Scientist: The surface our nanobody covers is a patch of strands and loops, with a helix alongside, on a Gp84-like domain-containing protein from an unclassified Fromanvirus. Numbering is sequential along each chain.

The target, possibly one domain of that protein, is: MYQLTLTKHHDPDGTLVVTGDSITKLLEAMNEAADRHGYYTTWIEPRSHGNIFRLDDDTEPVGAWEVSKL

The starting binder is: EVQLVESGGGLVQAGGSLRLSCAASGFTYDIRLNYWYRQAPGKEREWVAAIFRRRTSYYADSVKGRFTISRDNSKNTVYLQMNSLKPEDTAVYYCNVFEIGEGGRQYDYWGQGTQVTVSS

Predicted starting complex, target first:
């Protein structure tokens, strides 16, 4: 069981938590939702977390994501 | 299919400079994230630099101020300009392209690597 956590800069109540059995499917769902809402994600080492950017302005990240094992 | 060809590695004295190139082709999707990684003998591969969709660039602390990543879209080529090189920069340098495609699927492509050796 894995947990995907999405956080928003400047909105501490904007944290979203999603759980699932597959890291791959959690990340696919995140990326699909991001694309629909005008965002994209990145990752850095370790590849269990990364940043969220607006497609139209990616000079600064607007949020972050992280996958952890429950 | 993405094809990545790295070049520009070599032997250089400490304090010197090198420019690495990663020529790429076969991109299918709009969201392409370009990374440079390096791996020194006996160490795990580490991230060095990234350049993202709108040419915003990011660097590992160990190279910040010395390395510059850039992209020439007309040549489908990403560069890593390495200045003020130190012996601890000695590693195989890898070009990595990460694409986000249909359904949020992630595609991860790696080049073969190019050796950088910095002598003291």
């Amino acid at each position: 069981m894995y947990q995907l956590t999405l956080t928003k800069h400047h909105d501490p109540d904007g944290t979203l938590v999603v759980t699932g059995d597959s890291i791959t499917k959690l990340l696919e769902a995140m990326n699909e939702a991001a694309d629909r809402h005008g965002y994209y994600t990145t990752w850095i080492e370790p590849r269990s977390h990364g940043n969220i950017f607006r497609l139209d302005d990616d000079t600064e990240p607007v949020g972050a994501w992280e996958v952890s094992k429950l | 299919e993405v094809q990545l060809v790295e070049s520009g590695g070599g032997l250089v004295q400490a304090g010197g400079s090198l420019r690495l190139s990663c020529a790429a082709s076969g991109f299918t999707y709009d969201i392409r994230l370009n990374y440079w990684y390096r791996q020194a003998p006996g160490k795990e591969r580490e991230w060095v630099a990234a350049i993202f969709r709108r040419r915003t660039s990011y660097y590992a602390d160990s190279v910040k101020g010395r390395f510059t990543i850039s992209r020439d879209n007309s040549k489908n080529t990403v560069y890593l300009q390495m200045n003020s090189l130190k012996p601890e920069d000695t590693a195989v340098y890898y070009c990595n392209v990460f694409e986000i495609g249909e359904g949020g699927r992630q595609y991860d492509y790696w080049g073969q690597g190019t050796q950088v050796t910095v002598s003291s």

Colleague: The patch mixes exposed aromatics, the target's Y40, W43 and F53, with charged residues such as E45, R47 and D58. Every structure and binding change here is computed, not measured. Each variant is compared with the parent sequence, the best design so far.

Scientist: Take R to I at position 54 with Q to G at position 106. In CDR2, R54 lies against the target's D56 and D58, its backbone hydrogen-bonding to D58. In CDR3, Q106 touches the target's L27. What is the net effect on binding?

Colleague: A predicted loss, with no reliable docking arrangement. Isoleucine may suit that acidic loop poorly, and glycine may loosen CDR3, but their effects can't be separated.

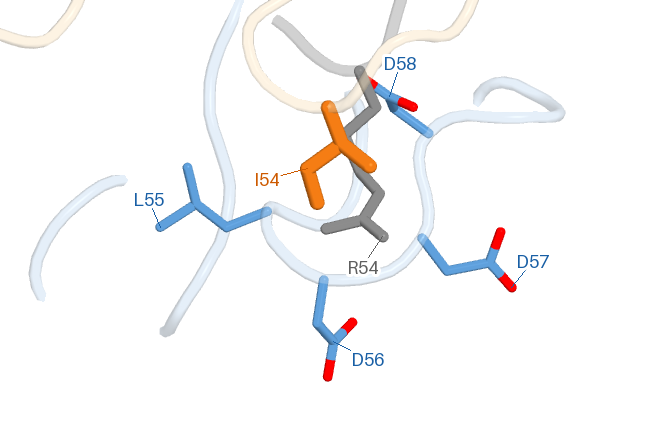
R to I at position 54 near the target's D56 and D58, with the old side chain gray, the new one orange and target residues blue. Throughout, dashed lines are the polar contacts of just the one model drawn; some don't hold up in repeat predictions, and the text doesn't count them.

Scientist: G104 in CDR3 makes a backbone hydrogen bond to the target's N31. Should G to R at position 104 bind worse than the parent sequence?

Colleague: Yes, it is expected to, and its placement becomes uncertain. Glycine allows tight turns and close approaches, which arginine may obstruct beside the helix.

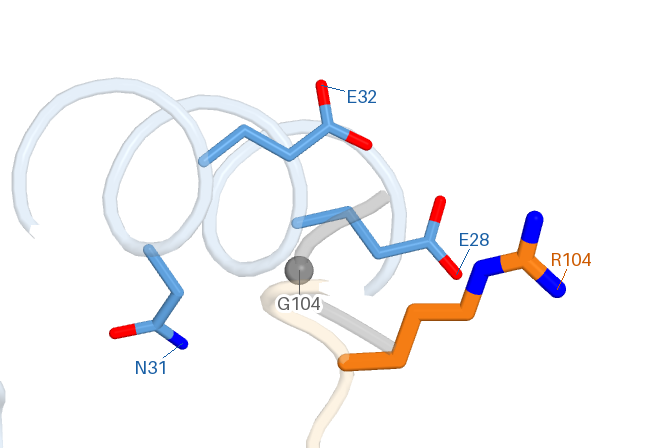
G to R at position 104, with the target's E28, N31 and E32.

Scientist: Judge Y to E at position 58 with F to V at position 98. Y58 in CDR2 rests on the target's F53, and F98 in CDR3 on its W43. Does binding drop?

Colleague: No, predicted binding holds steady. E58 hydrogen-bonds to the target's N51, while V98 only grazes W43. The binder's Q106 leaves the target's L27 for a hydrogen bond to the T41 backbone, among other shifts. Gains and losses may cancel, and the parent sequence stays.

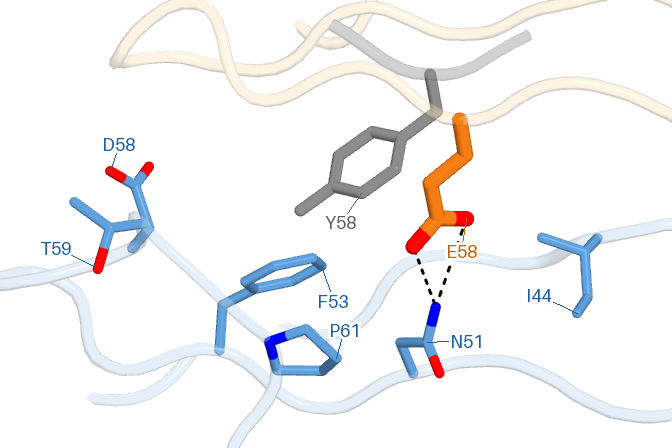
Y to E at position 58, with target residues including I44, N51 and F53.

Scientist: What is the net effect of R to K at position 54, beside the target's D56 and D58?

Colleague: Essentially none is predicted, so it isn't adopted. Lysine touches both aspartates, though the backbone hydrogen bond goes. Keeping a long, positive side chain probably suffices.

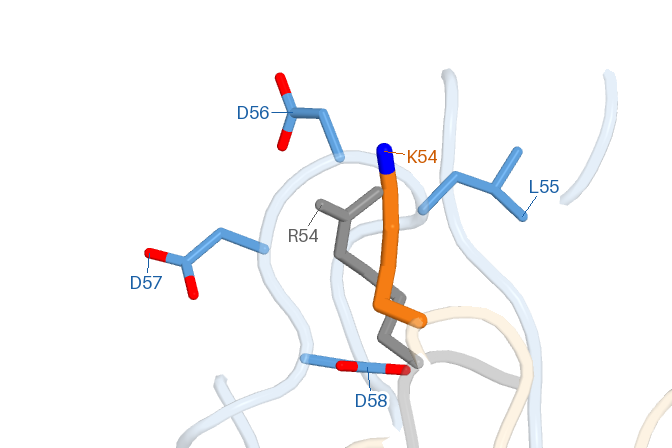
R to K at position 54, with the target's D56 and D58.

Scientist: Q106 still touches the target's L27 in the parent sequence. Should Q to F at position 106 bind worse?

Colleague: Yes, the prediction is worse, with no dependable pose. A ring beside leucine sounds reasonable, but it may be too bulky, and it cannot replace glutamine's hydrogen bonding.

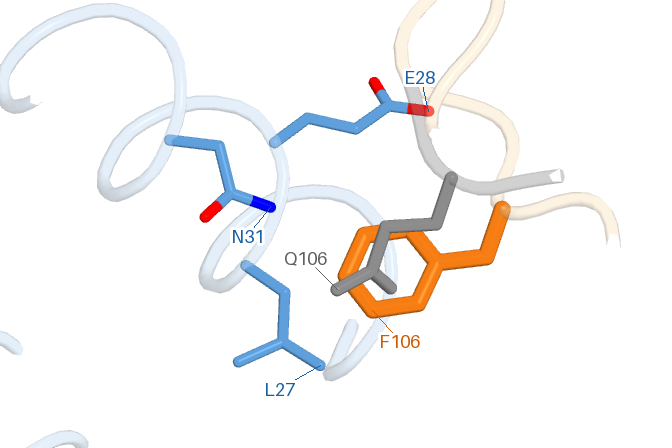
Q to F at position 106, laid onto the earlier design's pose near the target's L27, E28 and N31.

Scientist: Judge Q to I at position 106, at that same L27 contact. Does binding drop?

Colleague: Yes, modelled binding drops and the pose is again unsettled. With a smaller hydrophobe also losing, I infer that glutamine's polar tip or flexibility matters.

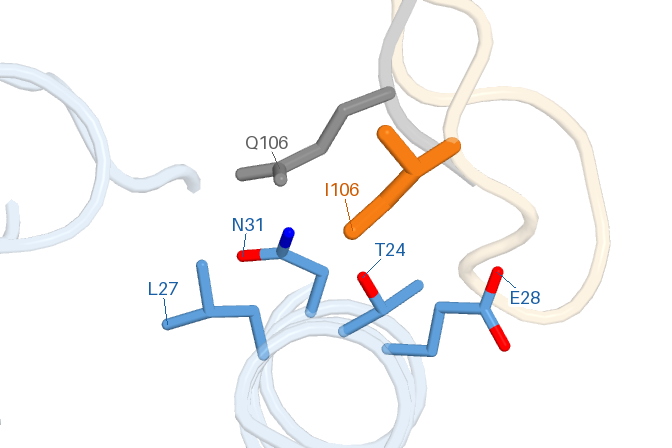
Q to I at position 106, with the target's T24, L27, E28 and N31.

Scientist: Consider L to I at position 33 with R to E at position 53. L33 in CDR1 sits on the target's Y40 and T42, and R53 in CDR2 on its Y40 and L55. What is the net effect?

Colleague: A computed loss, without a trustworthy pose. Isoleucine branches closer to the backbone, and glutamate brings negative charge toward the target's D58. Either could be responsible.

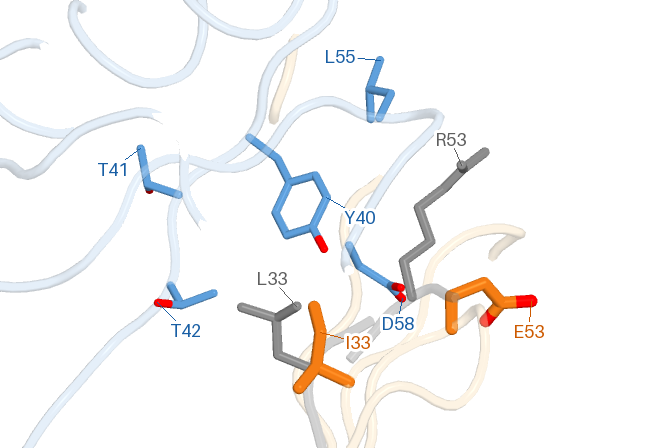
L to I at position 33 and R to E at position 53, with the target's Y40, T42, L55 and D58.

Scientist: D108 in CDR3 forms a salt bridge with the target's R47. Should D to E at position 108 bind worse?

Colleague: No, it should bind better by prediction, and it becomes the parent sequence. The bridge persists, and the extra methylene may let neighbours settle differently. The binder's R32 now meets the target's Y40, and its F98 meets R47. Its Q106 trades the target's L27 for a hydrogen bond to the T41 backbone, which fits a polar role there.

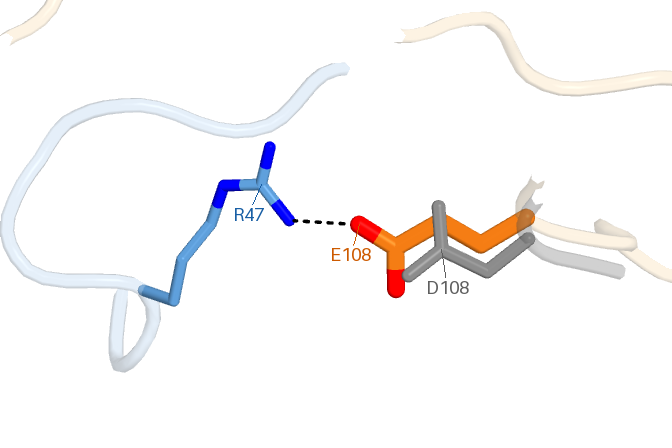
D to E at position 108, with the target's R47.

Scientist: Judge R to K at position 53 with F to L at position 98. R53 contacts the target's Y40 and L55, hydrogen-bonding to the L55 backbone, and F98 touches its W43 and R47. Does binding drop?

Colleague: Yes, predicted binding falls. K53 keeps that bond and adds a backbone bond to the target's D58, but leaves Y40. L98 retains only W43. The binder's R32 also loses Y40, and its Y35 loses a hydrogen bond to the W43 backbone. Those losses may explain it, though neither substitution is isolated.

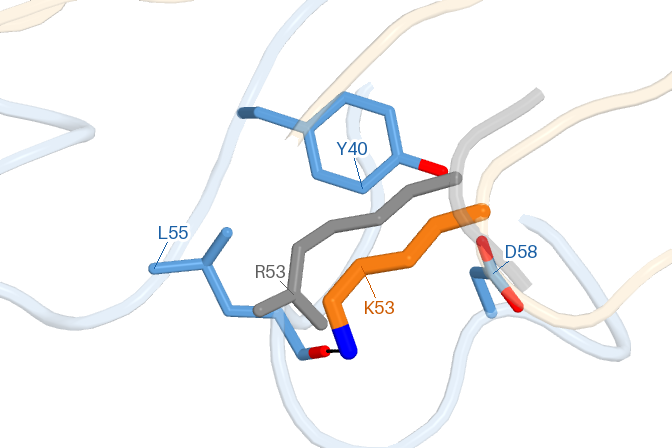
R to K at position 53, with the target's Y40, L55 and D58.

Scientist: What is the net effect of Y to E at position 58 alone, where tyrosine rests on the target's F53?

Colleague: A predicted loss. Glutamate leaves F53 and merely brushes the target's I44, and contacts gained elsewhere don't compensate. A ring probably covers this hydrophobic spot better than a charge. The earlier neutral pairing had V98 and a different parent sequence, either of which could have masked the cost.

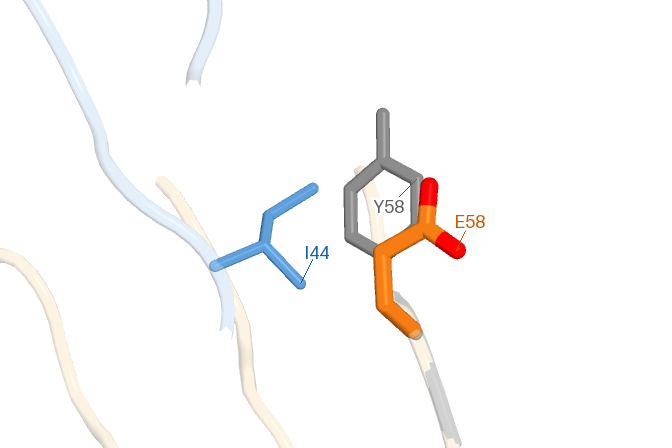
Y to E at position 58 near the target's I44, with the old binder laid onto the new pose.

Scientist: E108 bridges to the target's R47. Should E to Q at position 108 bind worse?

Colleague: Yes, far worse in the prediction, with no convincing pose. Glutamine has nearly the same shape but is neutral, so the negative charge appears crucial.

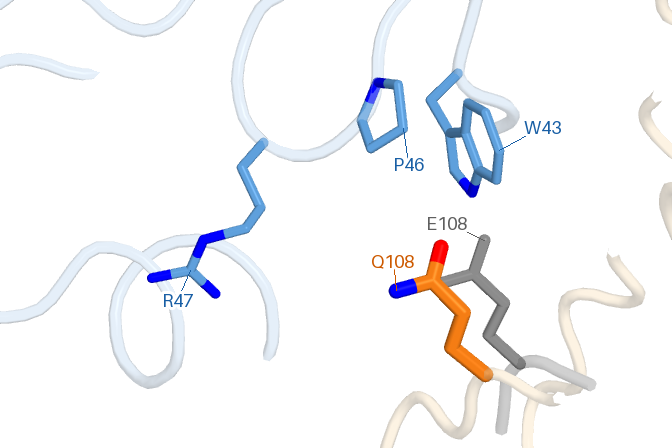
E to Q at position 108, with the target's W43, P46 and R47.

Scientist: Judge R to G at position 53 with G to H at position 103. R53 still contacts the target's Y40 and L55, while G103 in CDR3 shares a backbone hydrogen bond with its E32. Does binding drop?

Colleague: No, predicted binding climbs, and both substitutions enter the parent sequence. G53 hydrogen-bonds through its backbone to the target's Y40, and H103 skims the helix. The binder's R32 gains packing and a hydrogen bond with the target's L55, plus a salt bridge to D58, though some contacts elsewhere go. Glycine may make room for R32, as lysine or glutamate would not, but this pair cannot settle the credit.

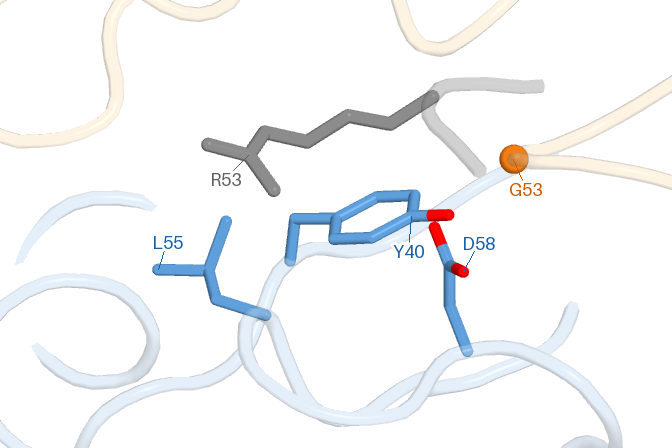
R to G at position 53, with the target's Y40, L55 and D58.

Scientist: F98 now rests on the target's W43. What is the net effect of F to V at position 98 alone?

Colleague: A predicted gain, so it is carried forward. Valine hardly reaches W43 and no new contacts appear, so the contacts don't explain it. Leucine here was part of a losing pair, so I wouldn't conclude that smaller always helps.

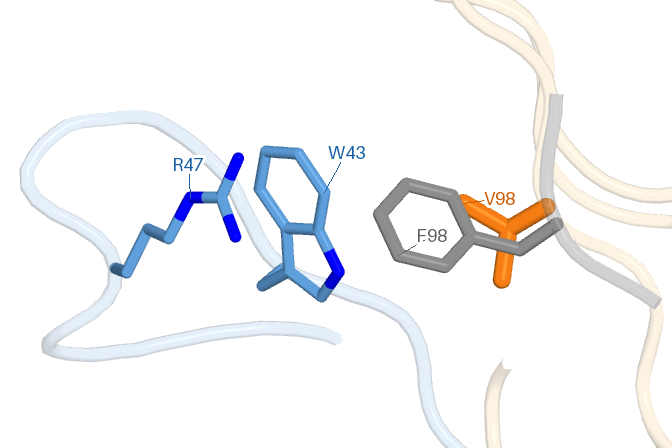
F to V at position 98, with the target's W43 and R47.

Scientist: Take L to P at position 33 with E to R at position 102. L33 spans the target's Y40, T42 and W43, while E102 in CDR3 has no lasting contact. Should this variant bind worse?

Colleague: Yes, it is expected to. P33 keeps only T42, R102 just brushes the target's D35, and the binder's framework W47 loses the target's I44. I suspect proline, which is shorter and constrains the backbone.

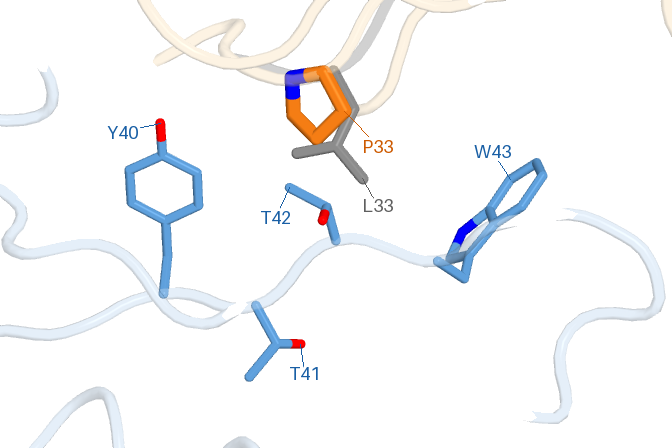
L to P at position 33, with the target's Y40, T41, T42 and W43.

Scientist: Judge E to R at position 102 alone, where glutamate has no stable partner. Does binding drop?

Colleague: No, computed binding holds steady, and the parent sequence stays. Arginine finds no stable partner either, which points to proline as the cause of the previous loss.

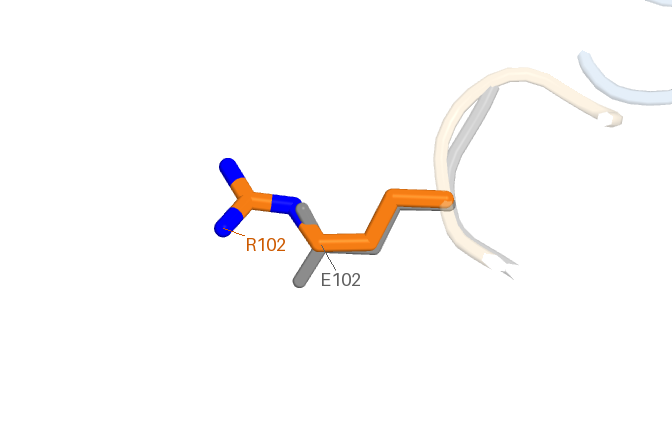
E to R at position 102, with no target residue close enough to be drawn.

Scientist: What is the net effect of E to R at position 102 with H to G at position 103? E102 is unengaged, and H103 bonds through its backbone to the target's D35.

Colleague: No real change is predicted, so neither is kept. R102 stays unengaged, and glycine makes the same backbone bond. Histidine's side chain seems dispensable, suggesting that G53 drove their joint gain.

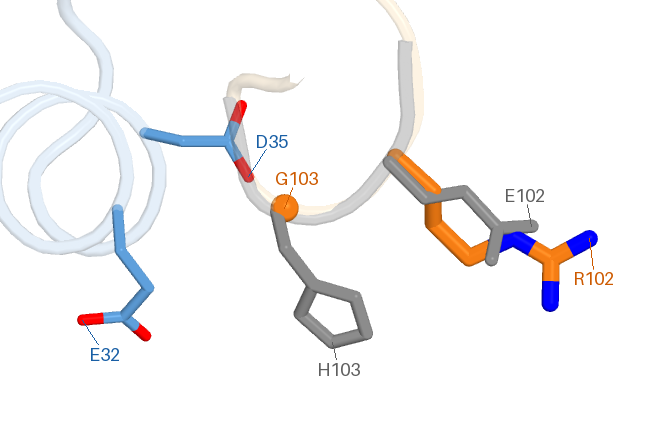
H to G at position 103 and E to R at position 102, with the target's E32 and D35.

Scientist: Consider L to P at position 33 with G to L at position 101. L33 covers the target's Y40, T42 and W43, and G101 in CDR3 grazes its D35. Should this variant bind worse?

Colleague: Yes, worse by prediction. P33 holds Y40 and T42 but loses W43, L101 finds no lasting contact, and the binder's W47 again loses the target's I44. That fits a proline penalty, although L101 may contribute.

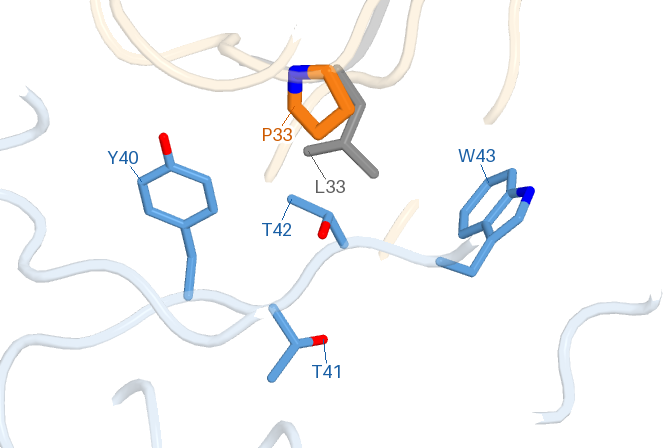
L to P at position 33, with the target's Y40, T42 and W43.

Scientist: I100 in CDR3 lies against the target's Y40. Judge I to F at position 100: does binding drop?

Colleague: Yes, modelled binding drops. Phenylalanine still touches Y40, and the binder's V98, Q106 and E108 gain packing on the target's W43, but its W47 loses the target's I44. The larger ring may shift the binder, so added contacts need not mean a better fit.

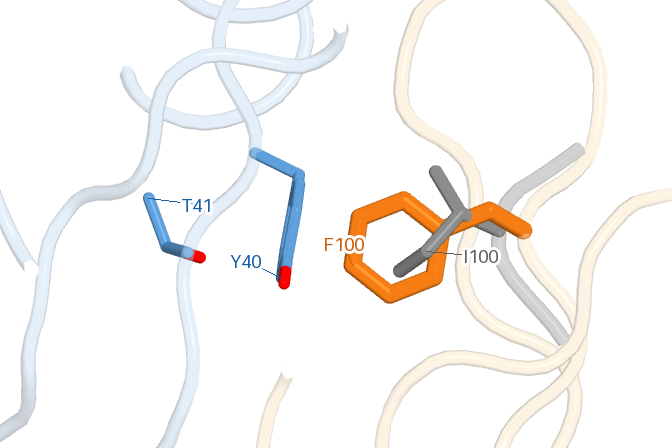
I to F at position 100, with the target's Y40 and T41.

Scientist: Which design comes out best overall?

Colleague: The one with R to G at position 53, F to V at position 98, G to H at position 103 and D to E at position 108. It is predicted to bind far better than the start, with a confidently modelled interface.

Its sequence is: EVQLVESGGGLVQAGGSLRLSCAASGFTYDIRLNYWYRQAPGKEREWVAAIFGRRTSYYADSVKGRFTISRDNSKNTVYLQMNSLKPEDTAVYYCNVVEIGEHGRQYEYWGQGTQVTVSS

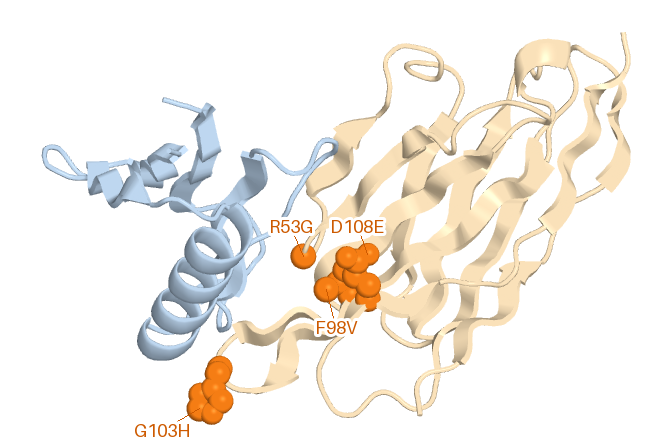
The whole final complex, target pale blue and binder pale orange, with side chains that differ from the start as orange spheres.

Scientist: What does this target want from a binder?

Colleague: The predictions favor hydrophobic cover across the target's Y40 to I44 and F53, supplied by the binder's L33, Y35, W47, F52, Y58 and I100. Around that they favor matched charges: glutamate at binder position 108 for the target's R47, and the binder's R32 and R55 for its D58 and E60. The binder's Q106 hydrogen-bonds to the target's T41 and W43, and its Y37 to E45.

In the binder, they also favor glycine at 53 and 104, valine at 98 in this setting, and arginine or lysine at 54, while 102 and 103 look tolerant. They argue against proline at 33, glutamate at 58, phenylalanine at 100, hydrophobes at 106 and, above all, removing the charge at 108.